A phenylalanine at the start of a helix marks one end of the binding site on this target, a putative bacterial pterin-4-alpha-carbinolamine dehydratase. From that ring runs a largely nonpolar helical face, bordered by positively charged side chains.

The target sequence is: MPELLTSTAKEFALAELPHWTLSEDGNAIERTFTFRSFARAFGFMASTAILAEKMNHHPTWTNTYNKVDVLLTTHDAGGLTELDFKLARKLDRLCEA

The starting design, a helical minibinder of 85 residues, is: GLEDQKELVKLVREFFKKFGRKAFKEVYKKNKPGHKELSDKEIKKAYKKAKREVVKNVKELIKKEDGEVSEEVEEEFKEILKEDN

Backbone model:
């Protein structure tokens, strides 16, 4: 099981993820992705689901038409772990490719 | 490597085998309350666009990890894009 990141490790990881913000309780990171169409938003979500299955690590999210609000946390650890930041980096790659 | 690429293409293929245009239409309807319904032609077009986006995204991730997508896996992606779901 991955372990909770220290506050310092979280700050370091977040410095590389300028589009993600730390939640108010410090236990999650969040980003809203906006696309030109529902089809593109759905493509992003399907790609994310495929990655999540391979990593066995899944986001909490909400889709509204062309927007996908993503929240990443590790429920079993009760906060942020390396897996959350690994998935965030991959999601940024999907958006910018 | 190649084994990871094969696993990814398998997951993509299985996703679209289980999630066809009919299911896509239902998800679309739930996510656009109050919006004009798309015709069957428009749904088909949007579904194909979404499939192309997934294939593109997964290939980019493979390229980042491995530098290239193998010929075998490229051919598999081409077949996925041709399939009518």

All structures and changes in binding described here are computed, and none has been measured. Each variant makes replacements in the incumbent, the best binder design so far.

What happens when binder Ala46 goes to Gly and Glu53 to Trp? Predicted binding is unchanged, and the starting design remains the incumbent. Both positions lie in the third helix, where residue 46 only grazes target Ala39 in either form. Trp53 still rests against target Arg40 but cannot form the glutamate's salt bridge. Either that bridge contributes little or altered packing makes up for it.

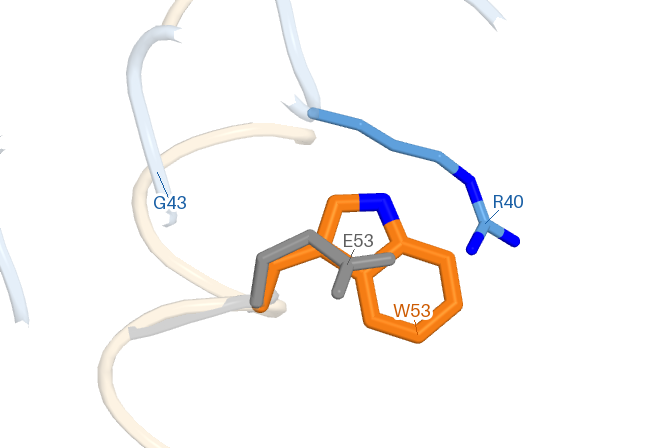
Glu53 to Trp is shown near target Arg40 and Gly43, with the old side chain gray, the new one orange and target residues blue. Here and below, any dashes link polar atoms that lie close in one sampled model; the discussion ignores those that don't recur across predictions.

How does Val54 to Thr, in the same helix, fare? It is predicted to bind better, and Thr54 is carried forward. Valine lies against target Gly43 and Ala46, whereas threonine meets Ala46 and Ser47, and binder Ala50 gains contact with target Phe42. Threonine keeps valine's branched shape while adding a hydroxyl, which plausibly suits a patch that offers a serine and accessible backbone.

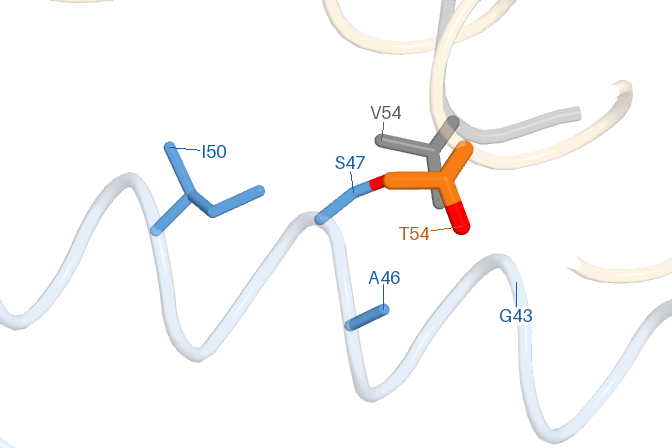
Val54 to Thr is shown with target Gly43, Ala46, Ser47 and Ile50.

What follows from Pro33 to Phe together with Lys49 to Glu? The pair is predicted to stabilize the complex, and both join the incumbent. In the third helix, Lys49 holds a positive charge close to target Arg40, and Glu49 turns that encounter into a salt bridge. In the preceding loop, residue 33 moves from target Tyr65 to Thr64, while binder Asn31 gains a hydrogen bond between its backbone and that of Tyr65. Relief of repulsion is an appealing explanation, but this variant cannot divide the credit.

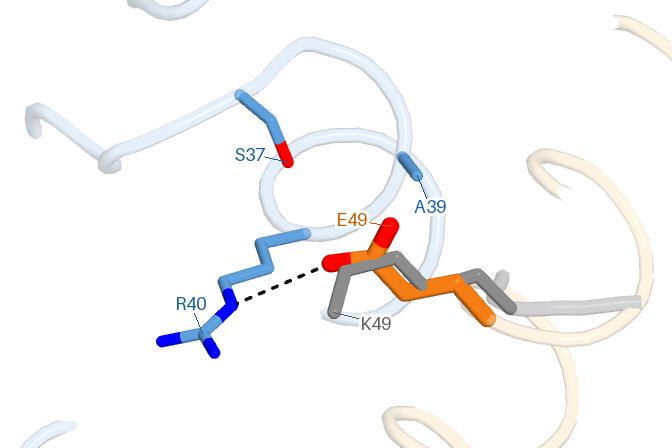
Lys49 to Glu appears beside target Ser37, Ala39 and Arg40.

What if Phe15 goes to Ile and His35 to Gly? Predicted binding is greatly reduced, so neither is kept. From the first helix, Phe15 covers target Phe42 and Ala46, while isoleucine reaches Ile50 instead. In the loop, glycine gives up the histidine's contact with target Tyr65. The loss of either ring could be responsible.

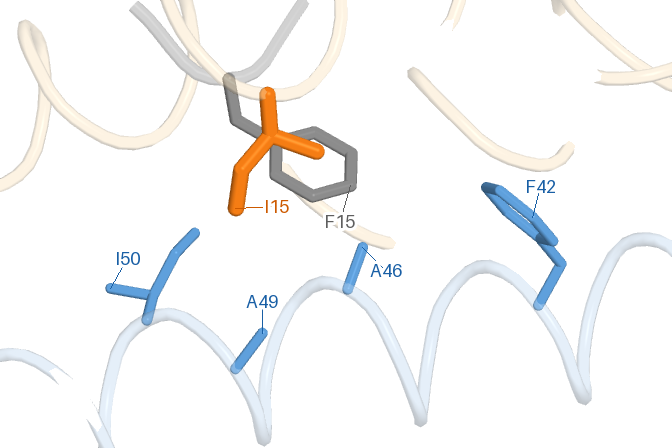
Phe15 to Ile is drawn with target Phe42, Ala46, Ala49 and Ile50.

How does Leu61 to Ile, late in the third helix, compare? It is predicted to bind about equally well, and leucine stays. Both isomers touch target Lys90 and Leu94. Isoleucine also reaches target Leu51, but in this setting the added contact brings no evident benefit.

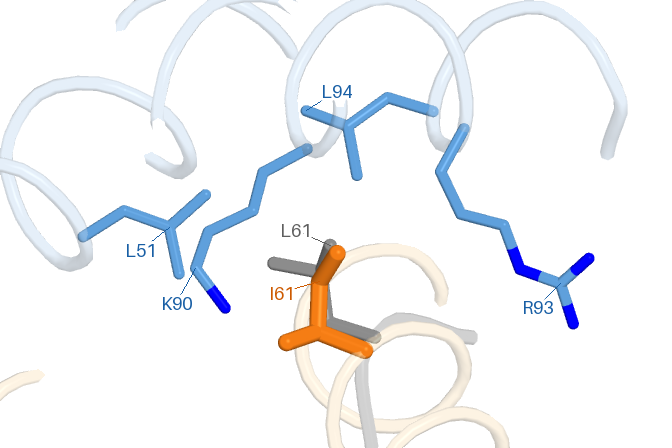
Leu61 to Ile is shown among target Leu51, Lys90, Arg93 and Leu94.

What does Lys32 to Ser do? The replacement is computed to be neutral and is not adopted. Either side chain merely brushes target Tyr65 from the binder's loop, so there is probably little interaction to gain or lose.

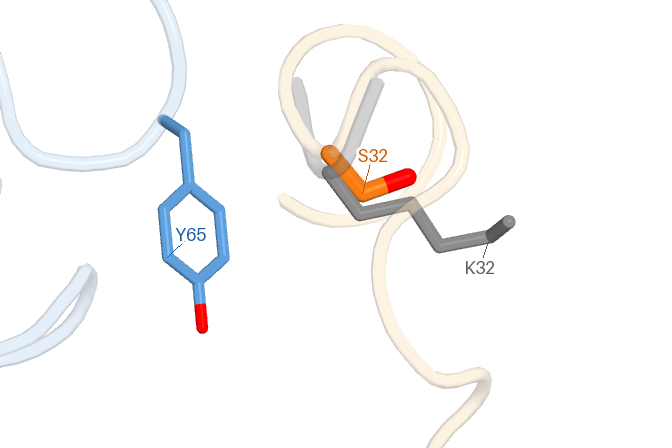
Lys32 to Ser appears next to target Tyr65.

What comes of combining Phe15 to Tyr, Asn31 to Leu and Lys32 to Ile? This variant is expected to be a much weaker binder, and the incumbent stands. Tyr15 keeps contact with target Ala46 but loses Phe42. Leu31 still meets target Phe38 but lacks the backbone hydrogen bond to Tyr65, and binder residues 32 and 33 lose their target contacts. A hydroxyl in a nonpolar patch and a displaced loop are both plausible costs.

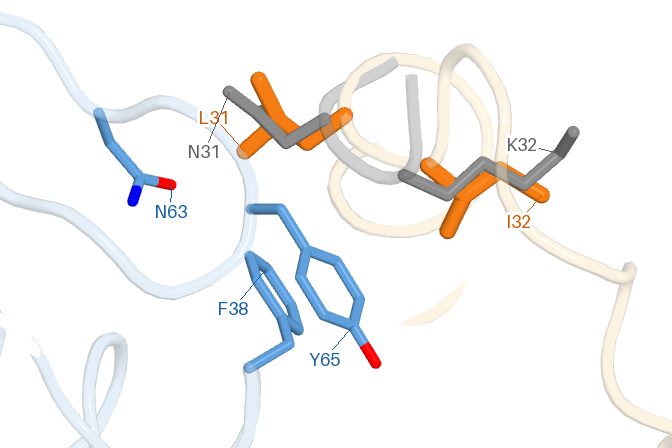
Asn31 to Leu and Lys32 to Ile are shown with target Phe38, Asn63 and Tyr65.

How does the design respond to Phe15 to Ile, Phe33 to Arg and Glu49 to Asp? Together they are predicted to destabilize the complex severely, and none is retained. Ile15 touches target Ala46 and Ile50 but again misses Phe42. Arg33 finds no lasting partner, and the shorter Asp49 loses the bridge to target Arg40. Binder Asp4, Glu7 and Leu8 also lose interactions with target Lys54, suggesting that the first helix sits differently.

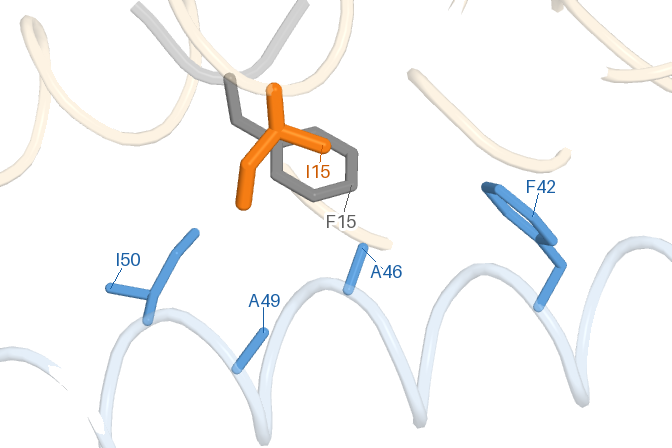
Phe15 to Ile appears against target Phe42, Ala46, Ala49 and Ile50.

What is the effect of Asp4 to Tyr, Leu11 to Phe and Tyr28 to Val? The set is computed to be strongly unfavorable and is dropped. In the first helix, Tyr4 still touches target Lys54 but forfeits the salt bridge, while Phe11 spreads from target Ile50 onto Lys54. In the second, Val28 offers target Phe38 a small side chain in place of a ring. Lost charge pairing, crowding or reduced aromatic packing could each contribute.

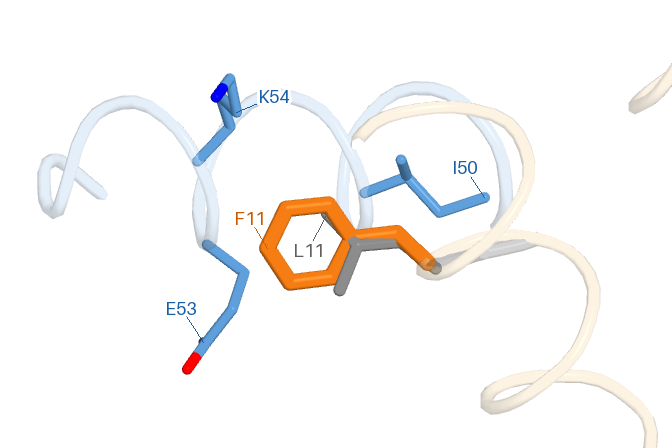
Leu11 to Phe is drawn with target Ile50, Glu53 and Lys54.

What happens with Phe33 to Pro alone? Predicted binding is essentially unchanged, and Phe33 stays. Proline returns from target Thr64 to Tyr65, around which binder Asn31 and His35 rearrange. Since this variant retains Glu49, the earlier gain from changing positions 33 and 49 together probably comes mainly from replacing Lys49.

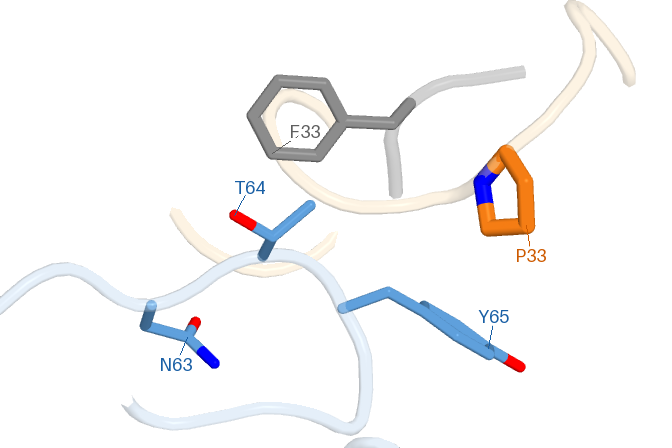
Phe33 to Pro is shown beside target Asn63, Thr64 and Tyr65.

How does Val58 to Ile, in the third helix, turn out? This variant is expected to be a stronger binder and becomes the incumbent. Valine scarcely reaches target Ser47, whereas isoleucine, larger by one carbon, settles against it. Other contacts shift too, with binder Leu61 now meeting target Arg93. The extra carbon probably fills spare room between the helices.

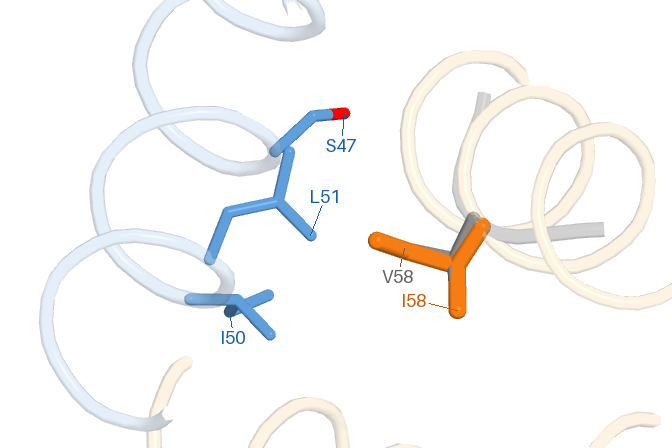
Val58 to Ile appears with target Ser47, Ile50 and Leu51.

With Ile58 in place, what does Lys32 to Ser do? Predicted binding again holds level, and the incumbent is retained. Both residues make only glancing contact with target Tyr65, consistent with a position at the fringe of the interface.

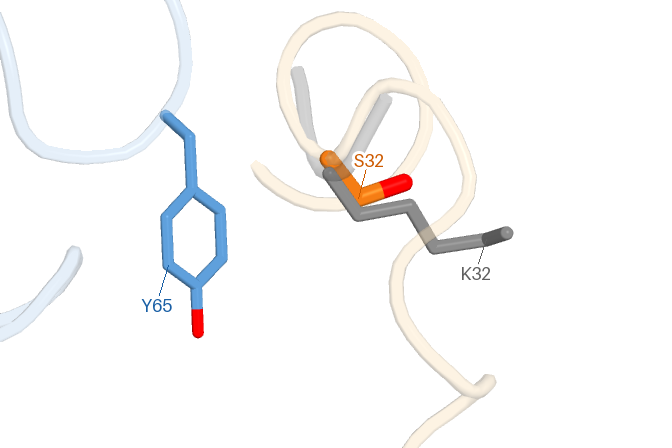
Lys32 to Ser is drawn near target Tyr65.

What results from Val27 to Leu with Lys64 to Asn? The pair is computed to be neither favorable nor unfavorable, so it is set aside. In the second helix, Leu27 touches target Phe38 and Phe42 just as valine does. In the third, residue 64 trades a salt bridge with target Glu96 for a hydrogen bond and packing with Arg93, which may be an even exchange.

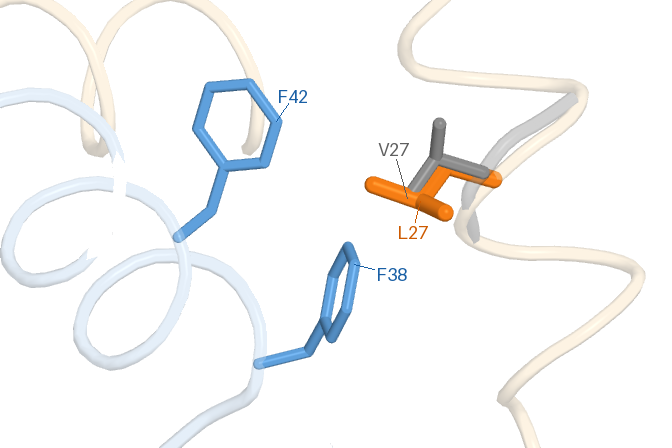
Val27 to Leu is shown against target Phe38 and Phe42.

What if binder Asn31 goes to Ser, Ala46 to Met and Glu49 to Phe? The variant is predicted to bind about as well as the incumbent, which stays. Ser31 touches target Phe38 but loses the backbone bond to Tyr65, and Met46 remains peripheral. Phe49 lies against target Ala39 and Arg40 without a salt bridge. Unless the replacements offset one another, avoiding lysine at position 49 may matter more than having the bridge.

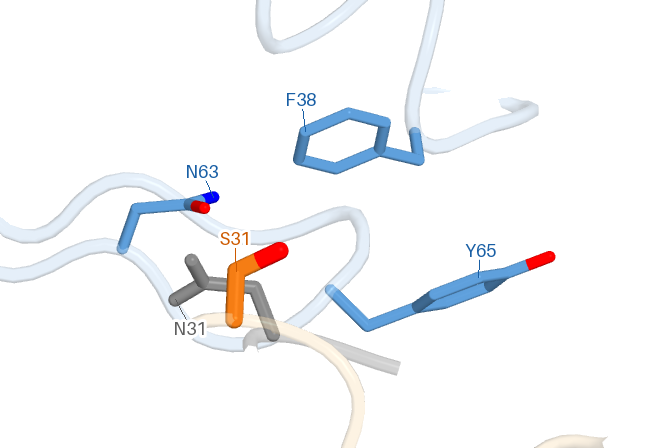
Asn31 to Ser appears with target Phe38, Asn63 and Tyr65.

How do Phe19 to Val and His35 to Gln, both in loops, fare? Predicted binding is little changed, and neither is carried forward. Val19 still reaches target Phe42, and Gln35 still rests on target Tyr65. These positions can apparently keep their partners without a ring.

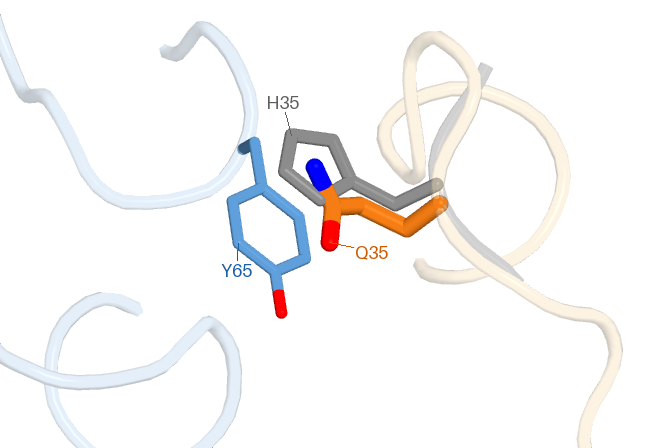
His35 to Gln is drawn beside target Tyr65.

What happens when Lys32 to Ser, Phe33 to Pro and Leu61 to Ile come together? Predicted binding is improved, and all three enter the incumbent. Ser32 stays marginal, and Pro33 contacts target Tyr65 in place of Thr64. Ile61 keeps leucine's contacts with target Leu51, Arg93 and Leu94 and adds Lys90. Each replacement is neutral alone in an earlier incumbent, so the benefit seems to depend on context.

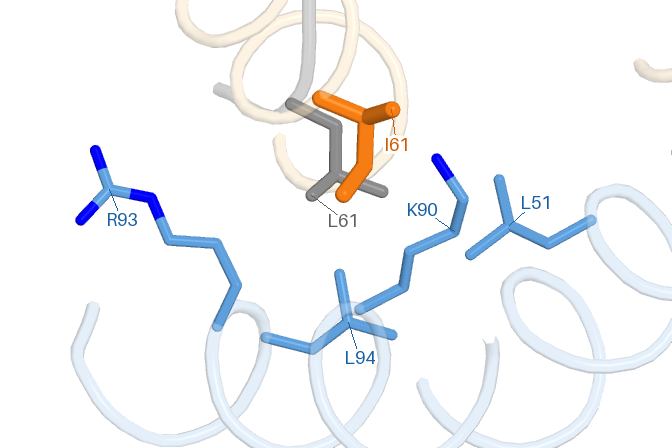
Leu61 to Ile appears among target Leu51, Lys90, Arg93 and Leu94.

What does Ile61 to Leu do in this setting? The variant is predicted to bind worse, so Ile61 stays. Leucine retains target Leu51 but loses Lys90, Arg93 and Leu94, and binder Ile58 loses its own contact with Leu51. This isolates a contribution from Ile61. The isomers tie in the earlier comparison, so the preference may depend on Ile58, a helical turn away, or on the altered loop.

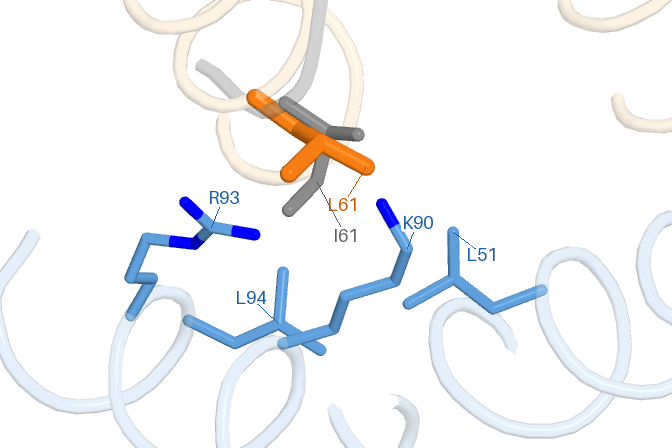
Ile61 to Leu is shown with target Leu51, Lys90, Arg93 and Leu94.

How does neighboring Glu60 to Ser compare? It is computed to be neutral, and glutamate remains. Glu60 has no persistent target contact in the incumbent, and serine only skims target Arg93, so this position probably contributes little.

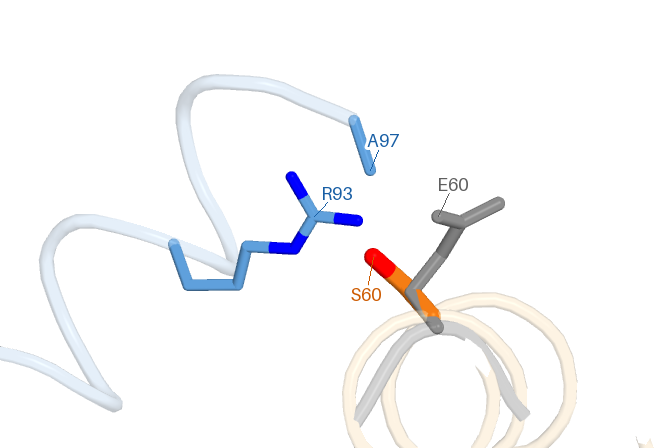
Glu60 to Ser is drawn near target Arg93 and Ala97.

What comes of binder Pro33 to Ile, Glu49 to Asp and Glu53 to Arg? Predicted binding is about the same, and the incumbent stands. Ile33 leaves target Tyr65, the salt bridges to target Arg40 disappear, and Arg53 puts a like charge beside that arginine. Binder Tyr28 and Asn31 make new contacts around target Tyr65, but the contacts do not readily explain why the losses are tolerated.

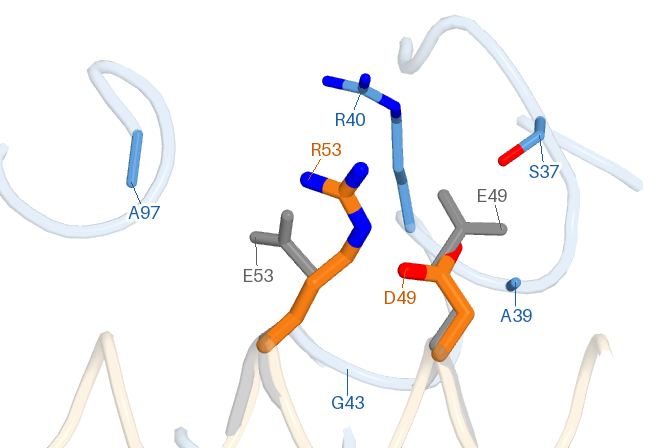
Glu53 to Arg and Glu49 to Asp are shown with target Ser37, Ala39, Arg40, Gly43 and Ala97.

The best design overall carries Lys32 to Ser, Lys49 to Glu, Val54 to Thr, Val58 to Ile and Leu61 to Ile, with position 33 back at proline. It is predicted to bind far better than the start, and its interface is modelled with confidence.

Its sequence is: GLEDQKELVKLVREFFKKFGRKAFKEVYKKNSPGHKELSDKEIKKAYKEAKRETVKNIKEIIKKEDGEVSEEVEEEFKEILKEDN

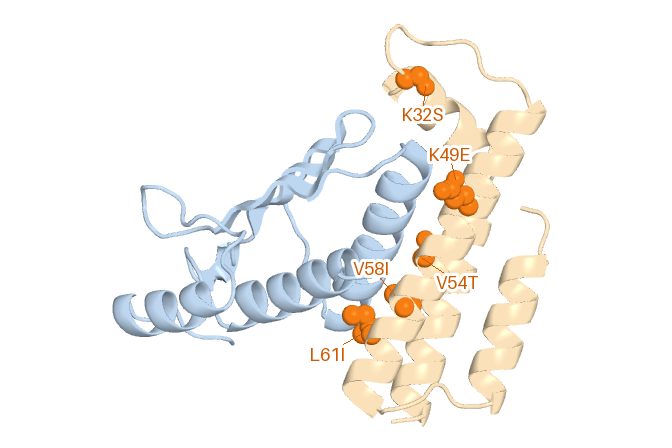
The whole final complex is shown with the target pale blue, the binder pale orange and the side chains that differ from the start as orange spheres.

Against this target, the predictions favor closely fitted nonpolar packing. The clearest evidence lies in the binder's third helix, which does best with a small, hydroxyl-bearing Thr54 that hydrogen bonds to the backbone of target Gly43 in the final model, Ile58 against target Ser47, Ile50 and Leu51, and, in that company, Ile61 spanning target Leu51, Lys90, Arg93 and Leu94.

The predictions also favor keeping binder Phe15 over target Phe42 and Ala46. Every variant replacing it is expected to bind far worse, although each carries other replacements too. Binder Asp4 paired with target Lys54, Leu11 on target Ile50 and Tyr28 on target Phe38 are best kept as a group, since their separate contributions are unresolved.

Near target Arg40, the predictions favor glutamate over lysine at binder position 49, though the salt bridges there appear dispensable in some combinations. Binder positions 32, 33 and 60 tolerate the single replacements tried. The things to avoid are lysine at 49, leucine at 61 in the final setting, and combinations that disturb the first helix's hold on the target from Phe42 to Lys54.